Side-chain replacements in a minibinder against a Xylophilus phasin domain-containing protein

The target is a phasin domain-containing protein from Xylophilus.

Target sequence: MDARNPDEAWVSRQEFLEWKALIDRNNQLQNRAWEQSTALAQRLATQLQATEYAVHAMLQVAPDLESVADSYLTSMDKVADILPEHAAERYRDAFQAMHAMMLAEINRRMVRCRD

Starting binder sequence: LKEHLKELRKEVEAHIKNILKNKGVEDADDVMDSVDDMWDKIEDLVDEGLDAESIAQIIADLQAIRAILLYYAEHA

The predicted pose of the binder on its target:
Amino acid sequence: MDARNPDEAWVSRQEFLEWKALIDRNNQLQNRAWEQSTALAQRLATQLQATEYAVHAMLQVAPDLESVADSYLTSMDKVADILPEHAAERYRDAFQAMHAMMLAEINRRMVRCRD
Amino acid sequence: LKEHLKELRKEVEAHIKNILKNKGVEDADDVMDSVDDMWDKIEDLVDEGLDAESIAQIIADLQAIRAILLYYAEHA
Repeated sequence: MDARNPDEAWVSRQEFLEWKALIDRNNQLQNRAWEQSTALAQRLATQLQATEYAVHAMLQVAPDLESVADSYLTSMDKVADILPEHAAERYRDAFQAMHAMMLAEINRRMVRCRD
Repeated sequence: LKEHLKELRKEVEAHIKNILKNKGVEDADDVMDSVDDMWDKIEDLVDEGLDAESIAQIIADLQAIRAILLYYAEHA
């Protein structure tokens, strides 16, 4: 059997194509697993955020929302020892957005009371 | 609200733990301890009643847990 047989070269190309297809399939499976984990994290984050807003809605009957907003602000650095600075900054941005909602409700109460 | 928070806790903690394991995070136990402490506080505040200050702290703790989840999910 001649080792330089053109049929051997052809078989070698076929084995390369099969090997490449296996690698491509494995990459697709890994990408799907990553997408599923990211999608689950985003769904849970949405549920957390919806819960935050539902609990915030309970503040609409609070008699001293200004004091509550001040107390809330003291927790702004809660994750500083847990997350690196760039991730802690995103937390502060979301934290300040919720604080702005409290301030908007305070302003709405002042408008209602002017009459 | 307590039952919703218990169900959400179960899913969120399980997924954070799974992410930390898959990424080989060295301080995974410390992160999970922090998340457990925050969630324990949320549940205690609900049991004490939902006065305005407790509501503010529950929101802060939920936001912190969400930030931790998203940070590790992004593999930042």

All structures here are computed, and every statement about binding is a prediction drawn from a modeled interface, not a measurement.

1. The first mutant has histidine in place of Ile58 and arginine in place of Tyr72. In the starting binder, our initial reference, Ile58 rests against target Val55, while binder Tyr72 grazes target Ile82 and Leu83. The pair is predicted to impair binding severely, and the mutant cannot be placed reliably on the target. Polar groups may suit these nonpolar neighbors poorly, but either replacement could be responsible.

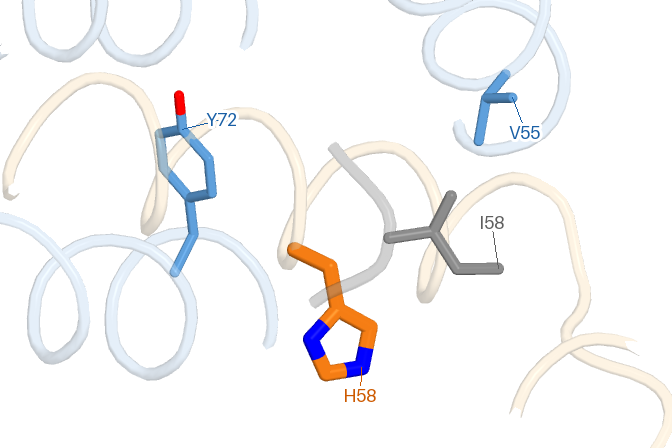
Histidine in place of binder Ile58, with the mutant laid onto the reference pose near target Val55 and Tyr72; old side chains are gray, new ones orange and target residues blue. The close-ups each come from a single predicted structure, whose polar contacts are dashed; some don't hold up in repeat predictions, and the text doesn't count them.

2. Tryptophan goes in place of Leu69, which sits on the binder's third helix against target Ala41, Leu44 and Ala45. The calculation strongly disfavors it. No dependable binding arrangement emerges. Tryptophan is still hydrophobic, so the likely problem is size: its rigid double ring may not fit where leucine lies close to the target helix.

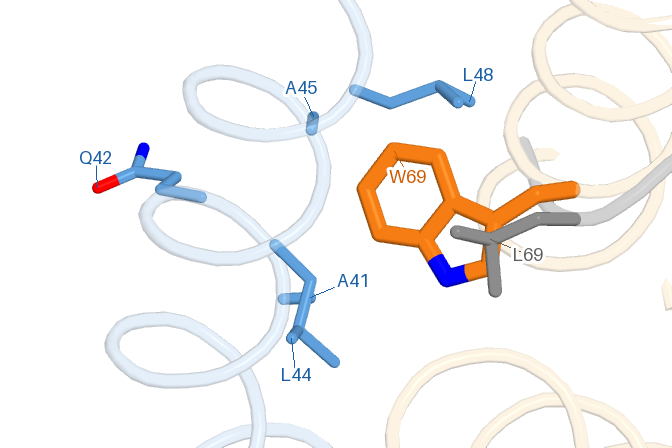
Tryptophan in place of binder Leu69, near target Ala41, Leu44 and Ala45.

3. This mutant carries glutamine in place of Leu69 and aspartate in place of Leu70. Both binder leucines touch target Ala45, and Leu69 also meets Ala41 and Leu44. The replacements are predicted to impair binding, and the docking is again uncertain. Burying an amide or a charge against nonpolar surface costs hydrogen bonds to water, which may explain the result, though the two effects cannot be separated.

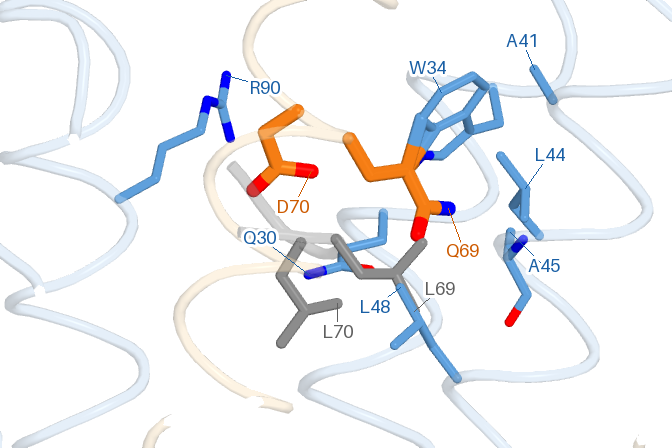
Glutamine and aspartate in place of binder Leu69 and Leu70, with target Ala41, Leu44, Ala45 and Arg90.

4. Leucine is tried in place of Ile59, a third-helix residue surrounded by target Val55, His56, Tyr72 and Met98. This is predicted to improve binding, and the mutant becomes the reference. The leucine keeps Val55, His56 and Tyr72 but trades Met98 for target Glu52. Nearby, binder Ala56 gains target Ser71 and binder Ile55 loses target Met58. Leucine has the same volume as isoleucine but branches farther from the backbone, so the gain probably reflects shape, perhaps helped by leucine's preference for helices.

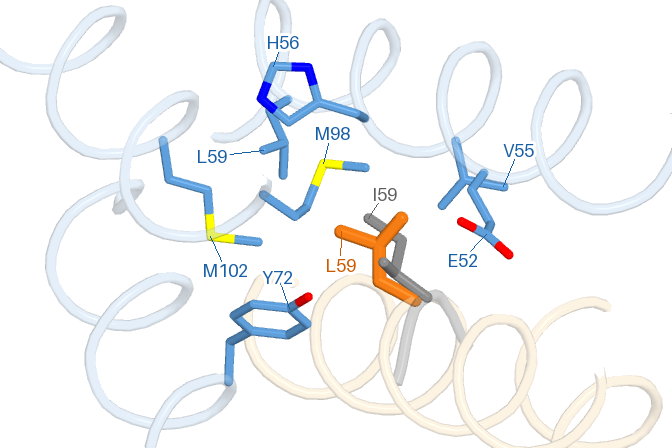
Leucine in place of binder Ile59, among target Glu52, Val55, His56, Tyr72 and Met98.

5. Near the start of the third helix come isoleucine in place of Ala52 and leucine in place of Ile55, which contact target Val68 and Leu59, respectively. The calculation favors the pair, and both are carried into the reference. Binder Ile52 adds target Ala62, and binder Leu55 spans target Val55, Met58 and Leu59, although binder Leu50 lets go of Met58. Together they appear to cover this hydrophobic patch more fully.

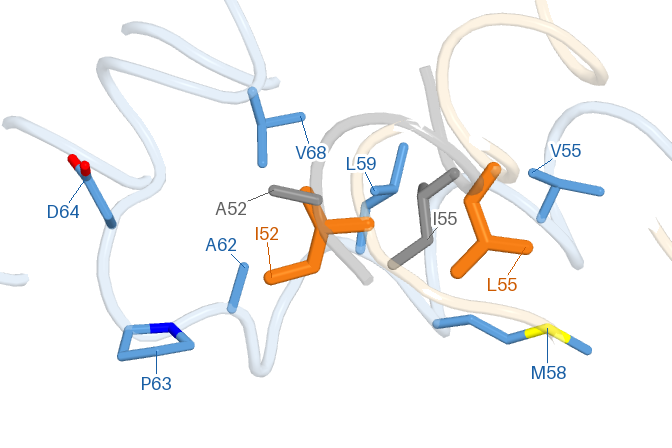
Isoleucine and leucine in place of binder Ala52 and Ile55, facing target Val55, Met58, Leu59, Ala62 and Val68.

6. On the binder's first helix, phenylalanine goes in place of Leu8, which lies against target Gln47 and Leu48. The replacement is predicted to impair binding and is set aside. The ring keeps both partners and reaches target Leu44, while binder Val12 loses target Leu48. This exchange of contacts does not clearly explain the outcome.

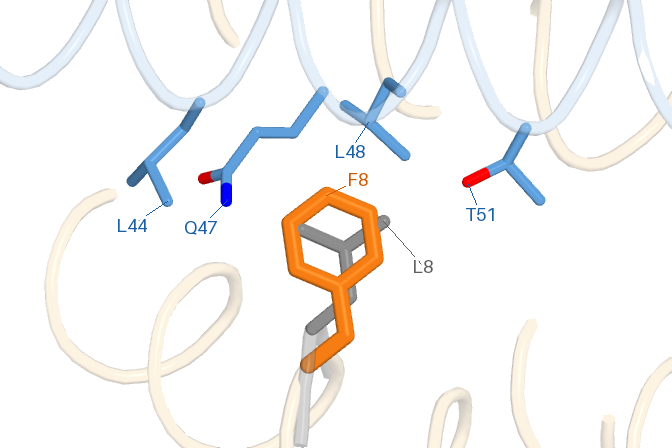
Phenylalanine in place of binder Leu8, beside target Leu44, Gln47 and Leu48.

7. Here we have glutamine in place of Glu11 and asparagine in place of Asp61. Binder Glu11 forms a salt bridge with target Arg43 and touches Leu44; binder Asp61 has no consistent partner in the reference. The calculation favors this mutant, making it the new reference. Gln11 keeps Leu44 without the salt bridge, and Asn61 only brushes target Val79. On the binder's second helix, Val31 now meets target Pro84, Met38 meets target Leu83, and Ser34 hydrogen-bonds to the backbone of target Ile82. Binder Gln57 loses its hydrogen bond to target Ser75, and binder Tyr71 leaves Pro84. Removing negative charge may let the second helix settle against the target, but neither replacement can be credited alone.

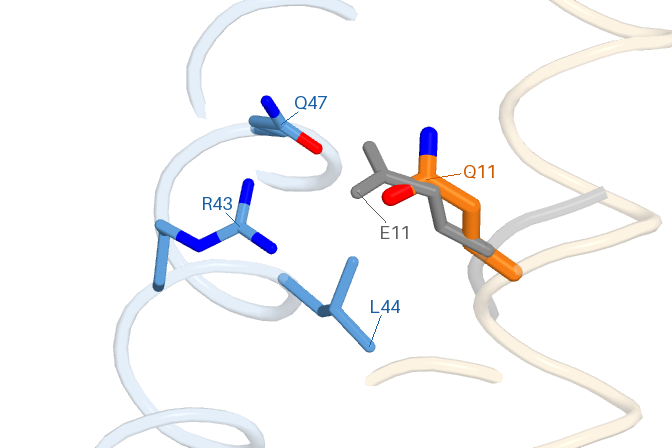
Glutamine in place of binder Glu11, near target Arg43, Leu44 and Gln47.

8. Lysine goes in place of Ala64, whose methyl group on the third helix touches target Tyr91. Binding is predicted to be greatly impaired, so the reference stays. The lysine retains Tyr91 and even forms a salt bridge with target Asp77, but the second-helix contacts gained in mutant 7 disappear. The long side chain probably shifts the surrounding packing, at a cost that an added ion pair does not repay.

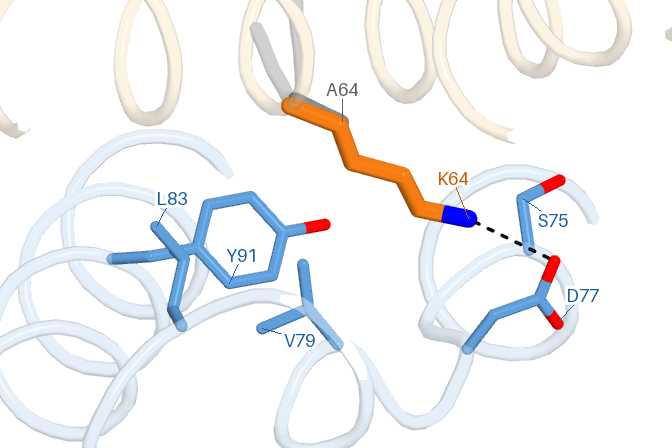
Lysine in place of binder Ala64, with target Asp77, Val79 and Tyr91.

9. The next replacement is phenylalanine in place of Ile68, which nestles against target Leu83 and Pro84. The calculation disfavors it. The ring has the same partners, and binder Gln57 regains its hydrogen bond to target Ser75, but binder Val31, Ser34 and Met38 lose their recently gained contacts. Extra bulk here may push the target's loop away from the second helix.

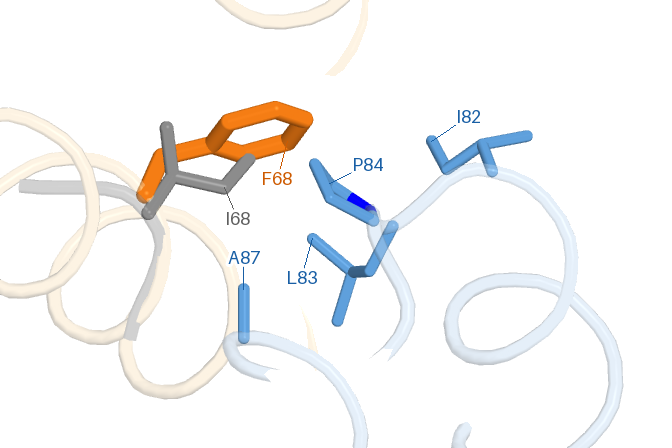
Phenylalanine in place of binder Ile68, next to target Ile82, Leu83 and Pro84.

10. This mutant combines lysine in place of Ile52 with leucine in place of Ala67. Binder Ile52 touches target Leu59, Ala62 and Val68, and binder Ala67 touches target Arg90 and Tyr91. Together they are strongly disfavored by the calculation. Lys52 exchanges target Leu59 for Asp64, while Leu67 exchanges target Arg90 for Ala94. Binder Gln63 and Ala64 both lose their packing against Tyr91. A charge on the hydrophobic patch, crowding around Tyr91, or both could be at fault.

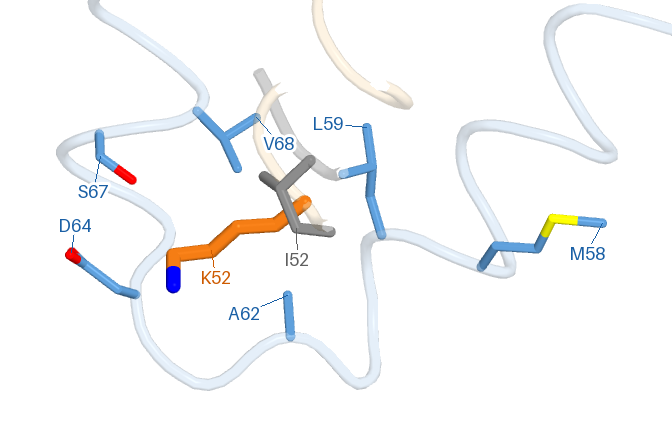
Lysine in place of binder Ile52, near target Leu59, Ala62, Asp64 and Val68.

11. Midway along the third helix, we consider leucine in place of Asn61 and tyrosine in place of Leu62. Asn61 makes glancing contact with target Val79, and Leu62 lies on target Thr51 and Glu52. The pair is predicted to impair binding sharply. Leu61 sits more firmly on Val79, but Tyr62 leaves the old partners for target Gln47 and Leu48. The ring may be too large for the leucine's space, though it is not tested alone.

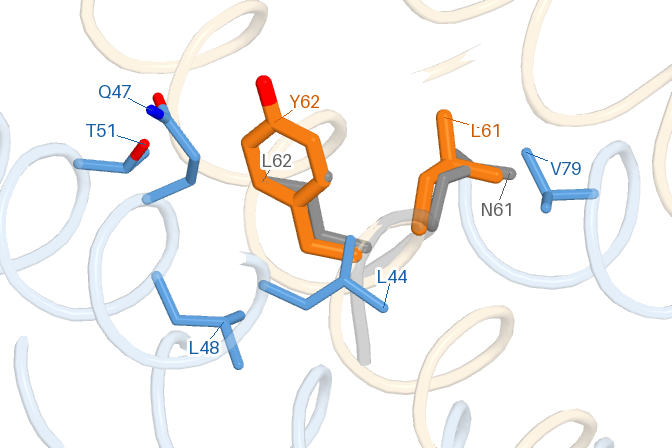
Leucine and tyrosine in place of binder Asn61 and Leu62, with the old binder laid onto the new pose near target Gln47, Leu48, Thr51 and Val79.

12. Asparagine in place of Ser34 is paired with glutamate in place of Ala60. Binder Ser34 hydrogen-bonds to the backbone of target Ile82, and binder Ala60 fits against target Tyr72 and Ser75. The calculation disfavors this mutant by a wide margin. Neither new residue keeps a stable partner, and binder Val31 and Met38 lose their hold on the target's Ile82 to Pro84 stretch. Glutamate may be too large and charged for the alanine's site, and asparagine may miss the serine's hydrogen-bond geometry.

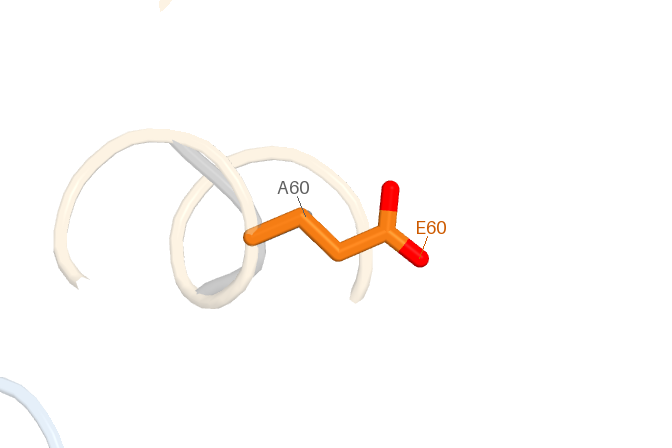
Glutamate in place of binder Ala60, with the old binder laid onto the new pose and no target residue near enough to draw.

13. Phenylalanine goes in place of Gln63. This binder glutamine lies among target Glu52, Tyr91 and Ala94, hydrogen-bonding to target Tyr72 and the Ala94 backbone. The replacement is predicted to impair binding heavily, and the model gives no trustworthy placement. A phenyl ring can make neither hydrogen bond, so it probably leaves polar target groups unsatisfied while crowding the site.

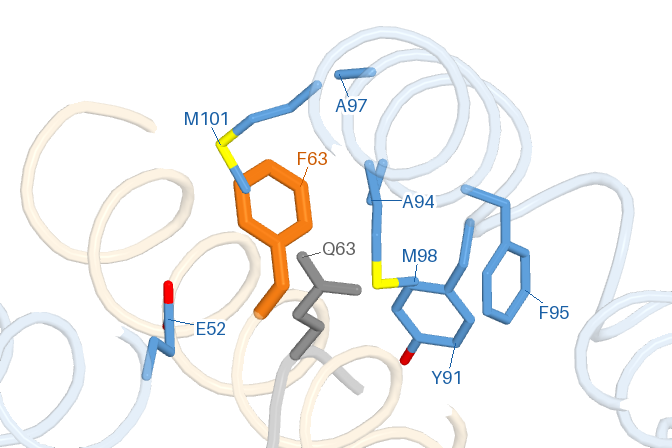
Phenylalanine in place of binder Gln63, near target Glu52, Tyr91, Ala94 and Met98.

14. This mutant has valine in place of Ile19 and alanine in place of Ile52. Binder Ile19 only skims target Ser37, whereas binder Ile52 covers target Leu59, Ala62 and Val68. The calculation disfavors the combination. Val19 skims Ser37 as before, but Ala52 hardly reaches the isoleucine's partners. Lost hydrophobic packing at position 52 is the likelier cause, consistent with mutants 5 and 10, although each includes a second replacement.

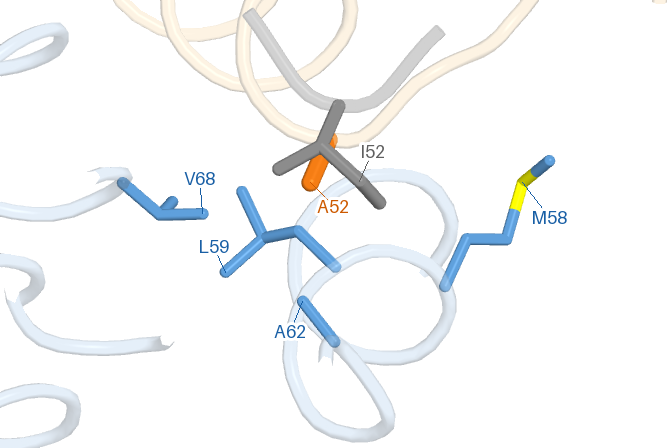
Alanine in place of binder Ile52, facing target Met58, Leu59, Ala62 and Val68.

15. Glycine is tried in place of Ala60, the binder residue tucked against target Tyr72 and Ser75. Losing this methyl group is predicted to impair binding greatly. Glycine makes only faint contact with those residues and target Phe95, and the second-helix contacts rearrange, with binder Ser34 losing its backbone hydrogen bond. Glycine probably leaves a gap and loosens the helix. Read with mutant 12, this suggests a site sized for alanine.

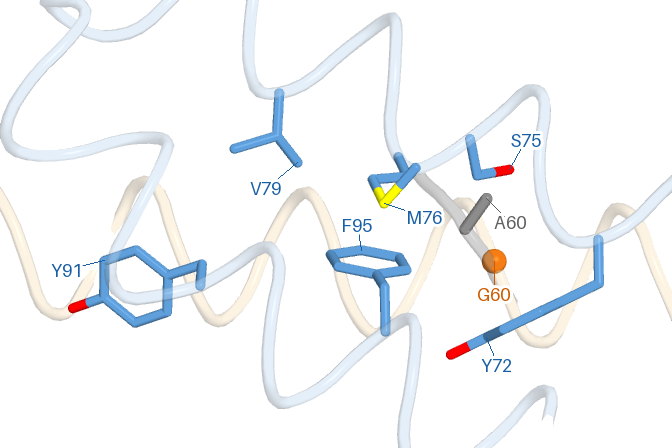
Glycine in place of binder Ala60, near target Tyr72, Ser75 and Phe95.

16. Phenylalanine in place of Leu8 returns, now in a reference containing Gln11 and Asn61. The leucine still touches target Gln47 and Leu48. This time the replacement is predicted to improve binding, and it is kept. The ring has the leucine's partners, while binder His4 loses its hydrogen bond to target Thr51, Gln11 loses target Leu44, and Val12 loses target Leu48. These contacts do not account for the gain. The contrast with mutant 6 may reflect the changed background, since position 11 is one helical turn away, or variability in the prediction.

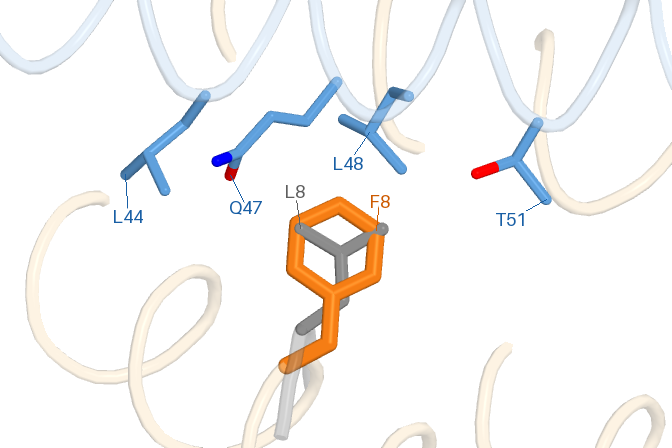
Phenylalanine in place of binder Leu8, with target Gln47, Leu48 and Thr51.

Mutant 16 is the best design overall, carrying Phe8, Gln11, Ile52, Leu55, Leu59 and Asn61. Its interface is modeled with confidence, and it is predicted to bind far better than the starting design.

Final binder sequence: LKEHLKEFRKQVEAHIKNILKNKGVEDADDVMDSVDDMWDKIEDLVDEGLDIESLAQILANLQAIRAILLYYAEHA

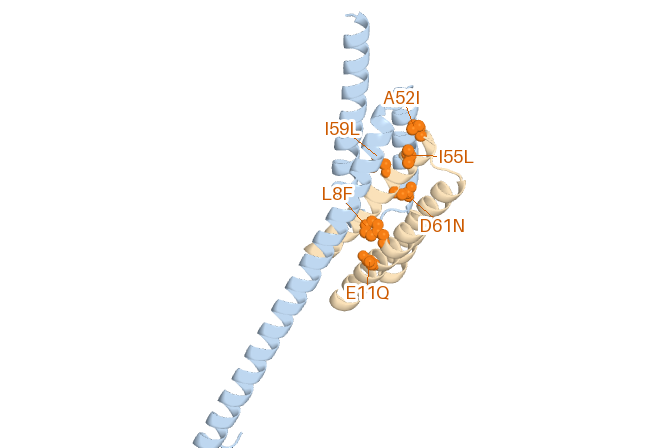
The final complex, with the target pale blue, the binder pale orange and side chains that differ from the start shown as orange spheres.

For this target, the predictions favor an interface carried by the binder's third helix, with closely fitting aliphatic side chains. These include Ile52, Leu55 and Leu59 over the patch around target Val55, Met58, Leu59, Val68 and Tyr72. Binder Leu62 fits against target Thr51 and Glu52, Ile68 against target Leu83 and Pro84, and Leu69 against target Ala41, Leu44 and Ala45. Alanine is favored at binder positions 60 and 64, and possibly 67, facing target Tyr72 and Tyr91. Binder Gln63 supplies hydrogen bonds, while Arg66 and Glu74, never varied, form salt bridges with target Glu52 and Arg90.

On the flanking helices, the predictions favor keeping binder Val31, Ser34 and Met38 against target Ile82 to Pro84, and accept Phe8 only alongside the neutral pair Gln11 and Asn61. They argue against aromatic rings at binder positions 63, 68, 69 and probably 62, glycine at 60, and polar or charged groups at the nonpolar sites, even where a new salt bridge is on offer.